The target is bacterial dihydroneopterin aldolase, an enzyme of folate biosynthesis.

Target sequence: MIEFDINGIKLYGFHGLYERERELGQFFKIDISYIMKKGKPYPDYTEVIKTATDVFLEHKYHYLEDVADALCDKILSLFHVESVKIRVTKLHPPLNIDVENVSCTVEKRK

The binder is a nanobody, numbered sequentially along its chain rather than by an antibody scheme.

Starting sequence: QVQLVESGGGLVQAGGSLRLSCAASGRTDSILQAGWFRQAPGKEREFVAVVNALGGATDYAHSVKGRFTISRDNAKNTVYLQMNSLKPEDTAVYYCAVNDLDSTEPEFGYWGQGTQVTVSS

The two are predicted to dock like this:
């Protein structure tokens, strides 16, 4: 089993339940882990990063779960991996309570 | 360790056009996103447009969508903002900013000094 990790992709994006989040934006962090398929060429991790950054900006989601879900689906569709795990973190969530961040992790298999 | 210089601002009549440029120098190979922000007198700085460095995906503030276009010339390390159908409410100092792989803060890590855009009615 070979796991490949891409940690700490920091992206400005427009996801969130509040309209001001989708209009004004905020910073997110993307962490990607994938398990390589036996007997297949290894994914080019720079292409994985490119795919993730494009998918992240292409749509505006209300929920972190849907961002992570979309990232998993796209990576599974384009790359020879057995599974992918995506964590999407909202680095400064606009909450009335003192919470450092919030995140969602989605894992999918082929 | 990225320096950004904006240019192309000026005075223009309502309905006119301007093209802003943002030249990047230094350690530009780790840039993930480039964007434009603006600040009018007495107001907070607000988002205008963003472009991804790798795939070229873009997004815009609602108030400028359809009128402004962000683009990037990787060979020149330059980000552009084409501003059409300008309105007096577009009057502001426009700032270029970049986000890179090395930043640990939840903010754009590098900012230019700004260029003034003034739209007269």
């Amino acid at each position: 089993m070979i796991e490949f990790d891409i940690n700490g992709i920091k992206l400005y994006g427009f996801h969130g339940l509040y309209e001001r989040e989708r209009e004004l934006g905020q910073f997110f962090k993307i962490d990607i882990s994938y398990i390589m398929k036996k007997g297949k060429p290894y994914p080019d991790y720079t292409e994985v990063i490119k795919t993730a950054t494009d998918v992240f900006l292409e749509h505006k989601y209300h929920y972190l779960e849907d961002v992570a879900d979309a990232l998993c689906d796209k990576i599974l569709s384009l790359f020879h991996v057995e599974s992918v795990k995506i964590r999407v973190t909202k680095l400064h969530p606009p909450l009335n309570i003192d919470v450092e961040n919030v995140s969602c992790t989605v894992e999918k298999r082929k | 360790q990225v320096q950004l210089v904006e240019s192309g601002g000026g005075l223009v009549q309502a309905g006119g056009s301007l093209r802003l440029s943002c030249a990047a120098s230094g350690r530009t190979d780790s840039i993930l996103q480039a964007g434009w922000f603006r600040q009018a007198p007495g107001k907070e700085r607000e988002f205008v447009a963003v472009v991804n460095a790798l795939g070229g995906a873009t997004d815009y503030a609602h108030s400028v969508k359809g009128r402004f276009t962000i683009s990037r010339d990787n060979a020149k390390n330059t980000v552009y903002l084409q501003m059409n159908s300008l309105k007096p409410e577009d009057t502001a100092v426009y700032y270029c900013a970049v986000n890179d792989l090395d930043s640990t803060e939840p903010e754009f890590g590098y900012w230019g000094q700004g260029t003034q855009v003034t739209v007269s009615s």

The site on the target spans a strand carrying K10, L11 and Y12, nearby F14 and F27, and a helix running through K50, T53, D54 and L57. Nothing here was tested at the bench: all structures and effects on binding are computed. Each step mutates the parent, the best design so far.

## Step 1: G55Y

What does G55Y, which puts an aromatic ring into CDR2, do?

Result: Predicted binding is weaker. G55 only grazes the target's K50 and D54, and with tyrosine the model cannot place the binder reliably. The loop may depend on glycine's small size or backbone freedom.

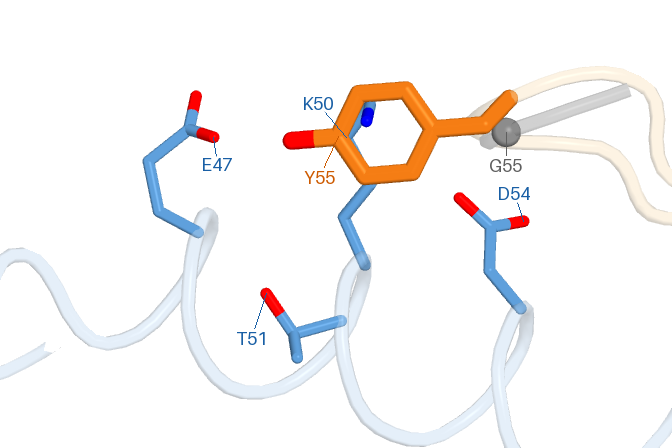
G55Y laid onto the parent's pose near target E47, K50, T51 and D54, with the old side chain gray, the new one orange and target residues blue. Each close-up shows one of several predicted models, with close polar atoms joined by dashes; the text goes by what most predictions agree on, which may be fewer bonds.

## Step 2: N52Q

How does N52Q, a longer amide in CDR2, fare?

Result: It comes out behind in the prediction. N52 hydrogen-bonds to the backbone of target T53 and rests against T53 and L57. Glutamine yields no dependable pose, perhaps because its amide overshoots that backbone.

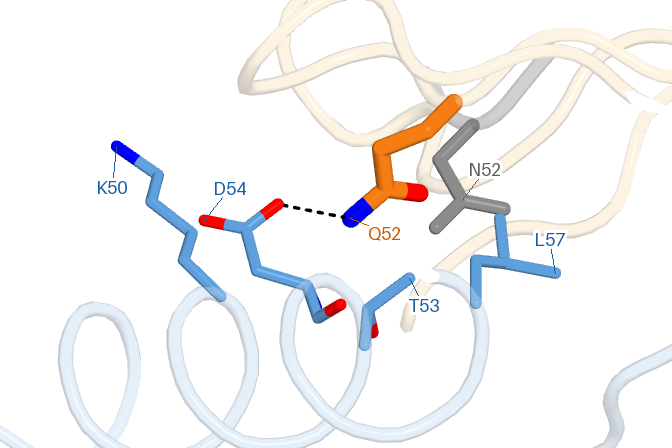
N52Q with target K50, T53, D54 and L57.

## Step 3: N99T

What follows from N99T in CDR3?

Result: Predicted binding is about the same. Threonine keeps asparagine's hydrogen bond to the backbone of target K10 and also packs against that residue. Binder E107 gains a hydrogen bond to H92, while Q33 stops packing on Y12 and P106 on H92. These shifts may cancel, and N99 stays.

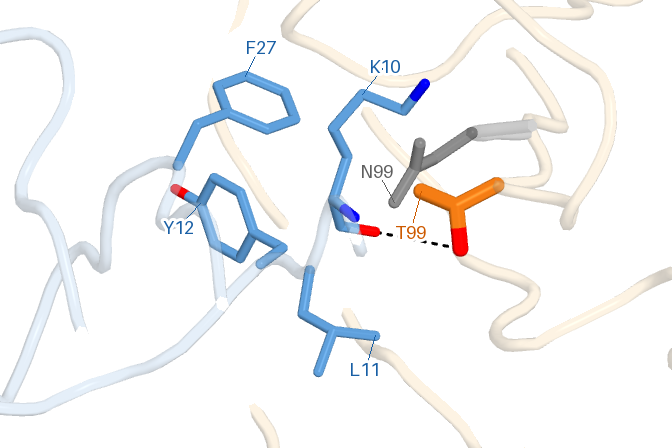
N99T with target K10, L11, Y12 and F27.

## Step 4: F108Y

What happens when F108Y adds a hydroxyl to a CDR3 ring?

Result: The variant is predicted to bind worse. F108 lies against the target's Y12 and F27, whereas tyrosine leaves the pose uncertain. A polar tip may be poorly accommodated at this aromatic patch.

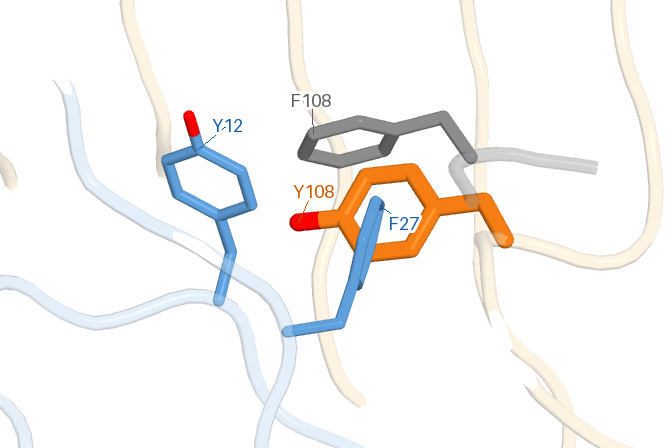
F108Y with target Y12 and F27.

## Step 5: F108V

And F108V, a small branched side chain at the same position?

Result: The mutation is computed to be unfavorable, with no trustworthy pose. Valine is hydrophobic, but probably too short to cover target Y12 and F27 as a ring does.

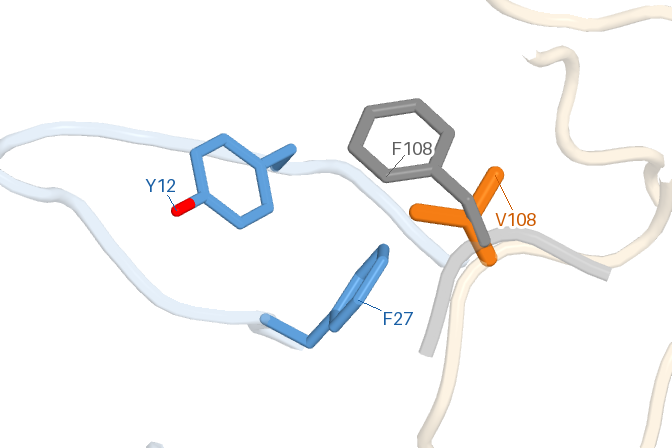
F108V with target Y12 and F27.

## Step 6: G55D

How does G55D, an acid in CDR2, compare?

Result: It falls behind the parent in the prediction. Aspartate might pair with target K50, but D54 is also close, and no clear pose emerges. Since tyrosine was unfavorable too, losing glycine may matter more than the charge.

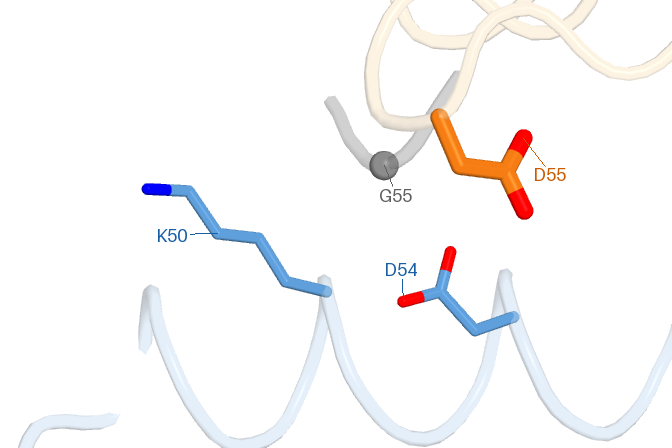
G55D with target K50 and D54.

## Step 7: E105S

What does E105S, trading a CDR3 acid for a small polar residue, do?

Result: Predicted binding is stronger, and E105S joins the parent. E105 hydrogen-bonded to target K10 through its own backbone, while S105 makes no consistent contact here. The gains appear in CDR2, where L54 now packs on target I49 and the backbone of A57 bonds to D54. The binder may seat better overall, though the local contacts do not show why.

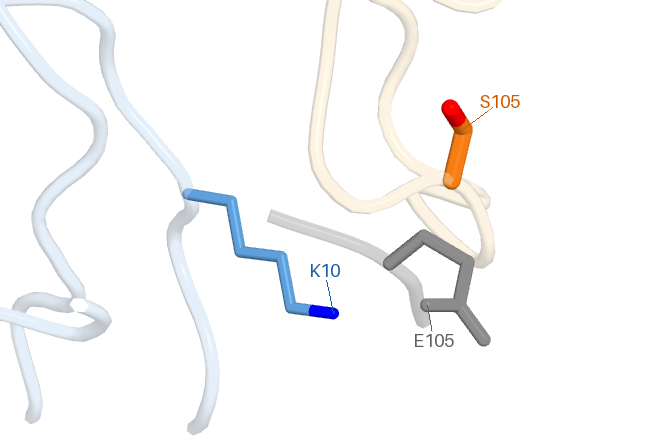
E105S with target K10.

## Step 8: Q33E

What comes of Q33E, turning a CDR1 amide into an acid?

Result: The variant is predicted to bind far worse and has no settled pose. Q33 lies against target L11 and Y12 and hydrogen-bonds to the Y12 backbone. Glutamate has a similar shape, so the likely causes are a partly buried charge and the loss of the amide's hydrogen-bond donor.

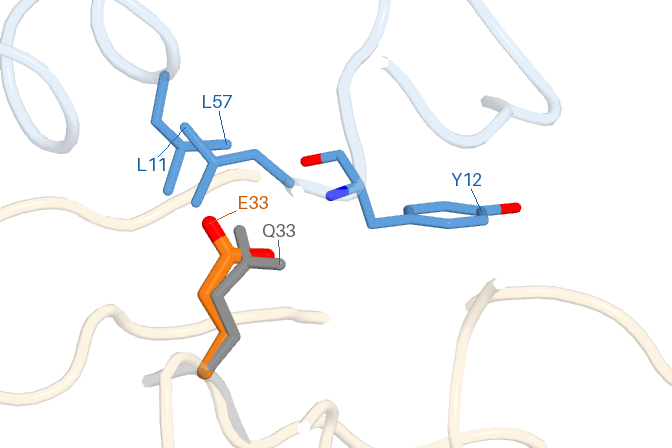
Q33E laid onto the parent's pose, with target L11, Y12 and L57.

## Step 9: A57Y

How does the bulkier A57Y fare in CDR2?

Result: It comes out far behind in the prediction. Binder A57 sits against target D54 and L57, its backbone bonded to D54. With tyrosine the placement becomes unreliable, suggesting little room so close to the helix.

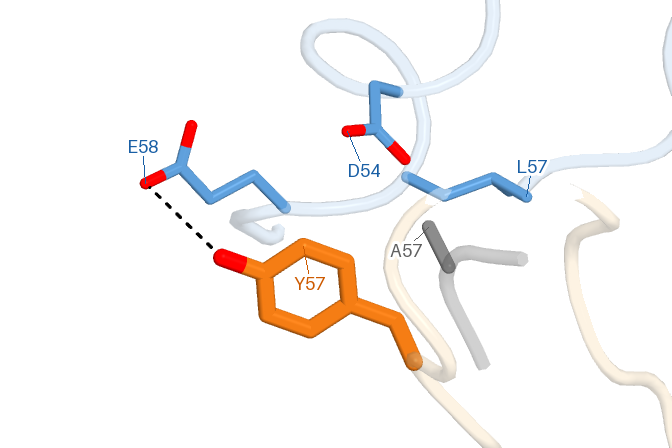
A57Y with target D54, L57 and E58.

## Step 10: N99D

What does a negative charge in CDR3, from N99D, change?

Result: Predicted binding hardly moves, so N99 stays. Asparagine bonds to the backbone of target K10 and packs on F27. Aspartate trades these contacts for a salt bridge with K10, and binder F47 picks up packing on Y12. One way of holding K10 seems about as good as another.

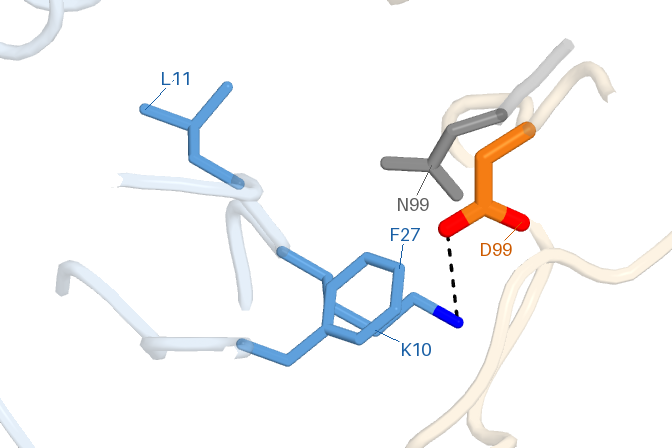
N99D with target K10, L11 and F27.

## Step 11: F108V

What does F108V do now that the parent carries E105S?

Result: Predicted binding is much weaker. The ring's contact with target Y12 and F27 again gives way to an uncertain pose, so E105S does not appear to relieve the need for a large side chain here.

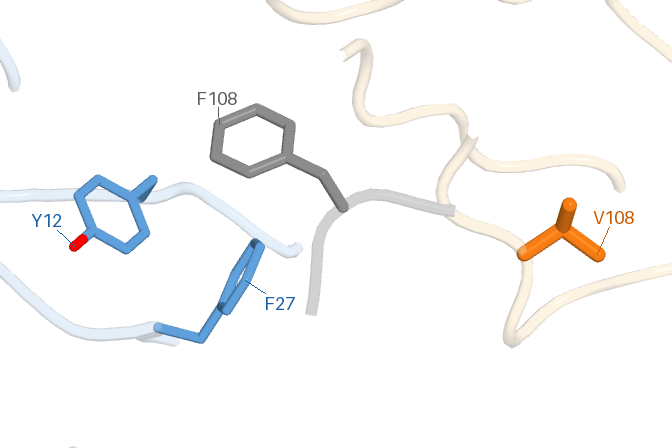
F108V laid onto the parent's pose, with target Y12 and F27.

## Step 12: G55W

What about G55W, the largest side chain in place of the smallest?

Result: It is computed to be strongly unfavorable, and the model finds no convincing arrangement. Where glycine just brushes target K50 and D54, a rigid indole would probably crowd the helix or distort the loop.

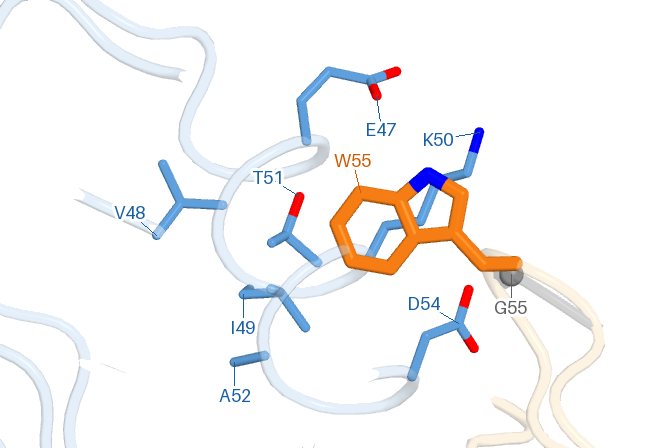
G55W laid onto the parent's pose, with the target helix around K50, T51 and D54.

## Step 13: N52K

How does N52K, a long positive side chain in CDR2, compare?

Result: The variant lands far behind in the prediction. In this parent, N52 bonds to target D54 as well as the T53 backbone, and packs on T53 and L57. Lysine could in principle pair with D54, yet gives no reliable pose. As with glutamine, extra length probably spoils a close fit.

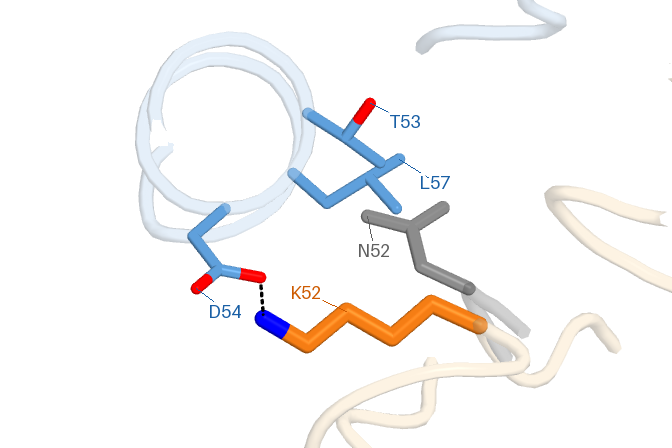
N52K with target T53, D54 and L57.

## Step 14: L54N

What follows when L54N makes a CDR2 side chain polar?

Result: Predicted binding is far weaker, with the pose left in doubt. Binder L54 packs against target I49 and K50. Asparagine is shorter and polar, and likely a poor match for isoleucine and the hydrocarbon stem of lysine.

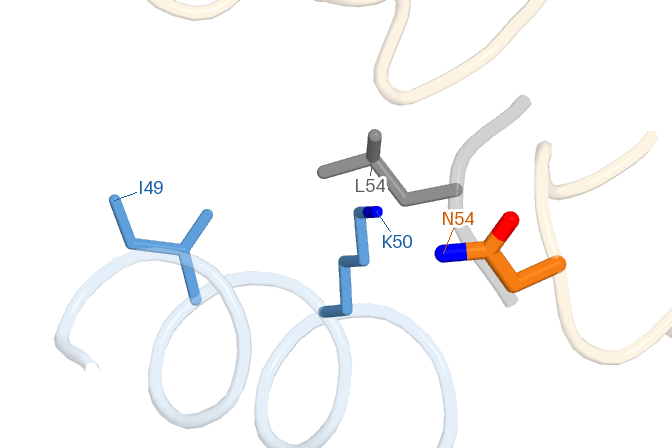
L54N with target I49 and K50.

## Step 15: A57V

How does A57V, a modest increase in size, fare?

Result: This variant is predicted to bind much worse and cannot be placed with confidence. Alanine's fit against target D54 and L57 apparently tolerates neither a ring nor a small branch, which points to a tight space.

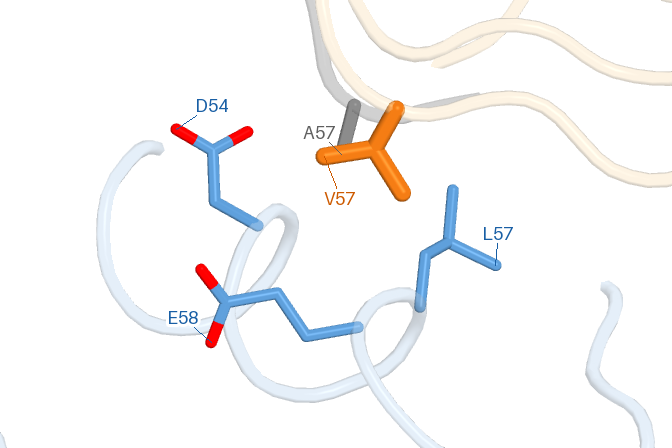
A57V with target D54, L57 and E58.

## Step 16: F108W

What does F108W, enlarging the CDR3 ring, do?

Result: It comes out far ahead in the prediction and is carried forward. Tryptophan packs on the same target residues, Y12 and F27. Elsewhere in CDR3, D100 gains a salt bridge with K10, S103 packs on K29 and P106 on L91. The indole plausibly covers the patch more fully and settles the loop, offering the surface valine lacks without tyrosine's hydroxyl.

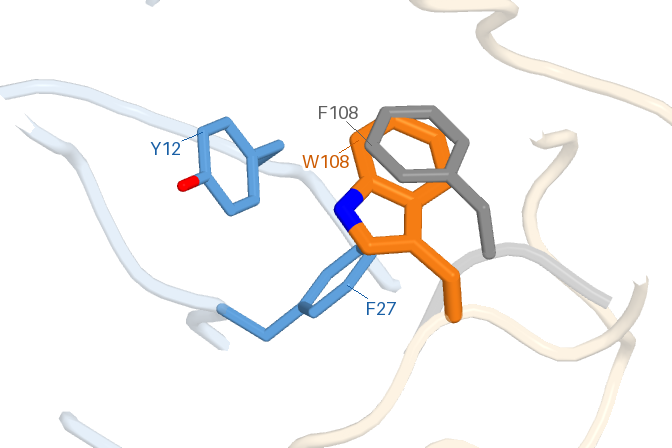
F108W with target Y12 and F27.

## Step 17: D59Q

What happens with D59Q, a longer, neutral residue in CDR2?

Result: The mutation is computed to be favorable and enters the parent. D59 packs on target F14 and L57 and forms a salt bridge with K60. Glutamine keeps the packing and exchanges the bridge for a hydrogen bond to the L57 backbone. A neutral amide may suit these hydrophobic neighbors better than a charge.

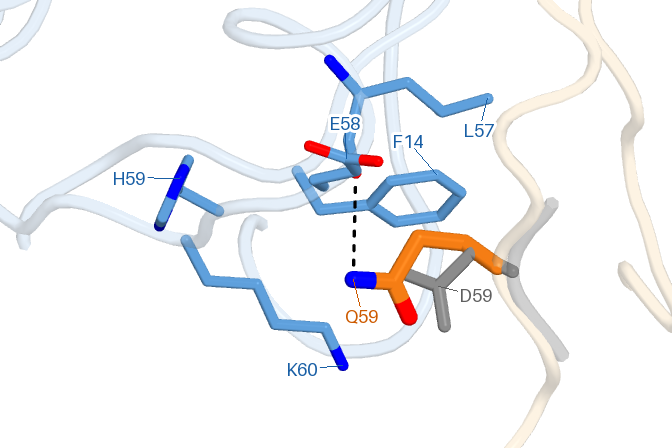
D59Q with target F14, L57, E58, H59 and K60.

## Step 18: S103T

What does the extra methyl of S103T bring to CDR3?

Result: The prediction is essentially level, and S103 stays. Serine and threonine both rest on target G8 and K29. Binder F47 gains packing on L24 and Q59 on K60, without a clear predicted benefit.

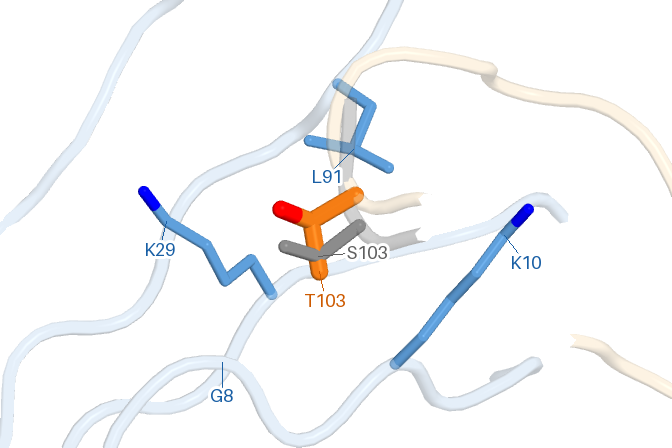
S103T with target G8, K10, K29 and L91.

## Step 19: G55K

How does G55K, a flexible positive side chain in CDR2, fare?

Result: Predicted binding is weaker. Lysine does pack on target K50 and D54, which glycine scarcely reaches, but binder L54 loses its contact with I49. A side chain here seems to disturb the loop, even when it makes contacts of its own.

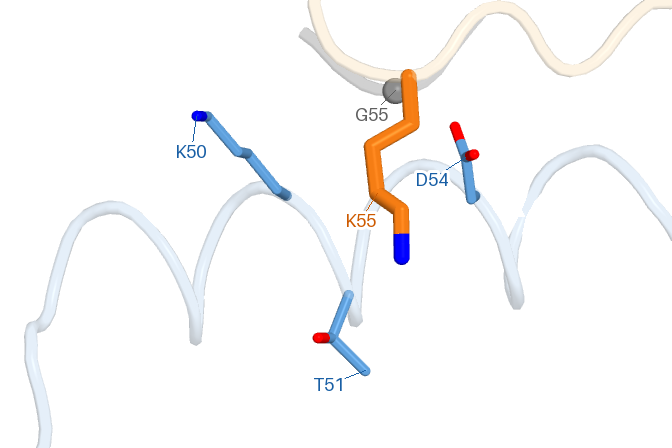
G55K with target K50, T51 and D54.

## What does this target want from a binder?

The best design carries D59Q/E105S/F108W and comes out far ahead of the start in the prediction, with a confidently modelled interface.

Final sequence: QVQLVESGGGLVQAGGSLRLSCAASGRTDSILQAGWFRQAPGKEREFVAVVNALGGATQYAHSVKGRFTISRDNAKNTVYLQMNSLKPEDTAVYYCAVNDLDSTSPEWGYWGQGTQVTVSS

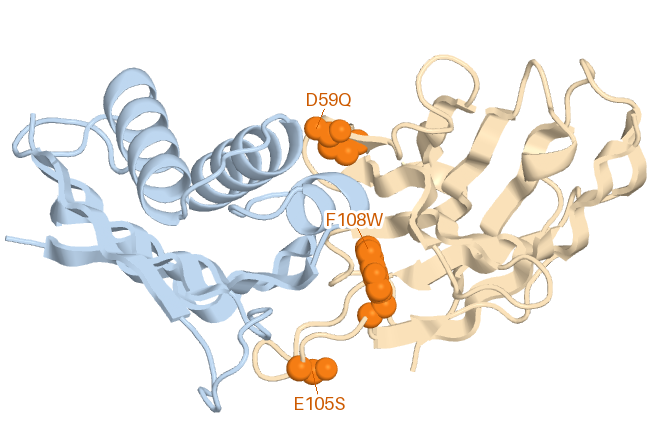
The final complex, with the target pale blue, the binder pale orange and side chains that differ from the start as orange spheres.

The predictions favor a large aromatic side chain at binder position 108, against target Y12 and F27: tryptophan does best, while valine and tyrosine fall behind phenylalanine. They favor neutral glutamines at 33 and 59, each combining packing with a hydrogen bond to the target's backbone. Binder F47 and V50, never varied, add hydrophobic cover over F14.

Along the target helix, the predictions favor a closely fitting CDR2: a short amide at 52, hydrophobic leucine at 54, glycine at 55 and alanine at 57.

Target K10 is held by CDR3, through the D100 salt bridge, N99 and the backbones of D102, S105 and E107. Serine is favored over glutamate at 105, while 99 and 103 tolerate the small polar alternatives tried.

The predictions argue against an acid at 33, a polar replacement at 54 and added bulk at 52, 55 or 57. They also give no reason to pursue salt bridges for their own sake: gaining one at 99 leaves predicted binding level, and trading one away at 59 improves it.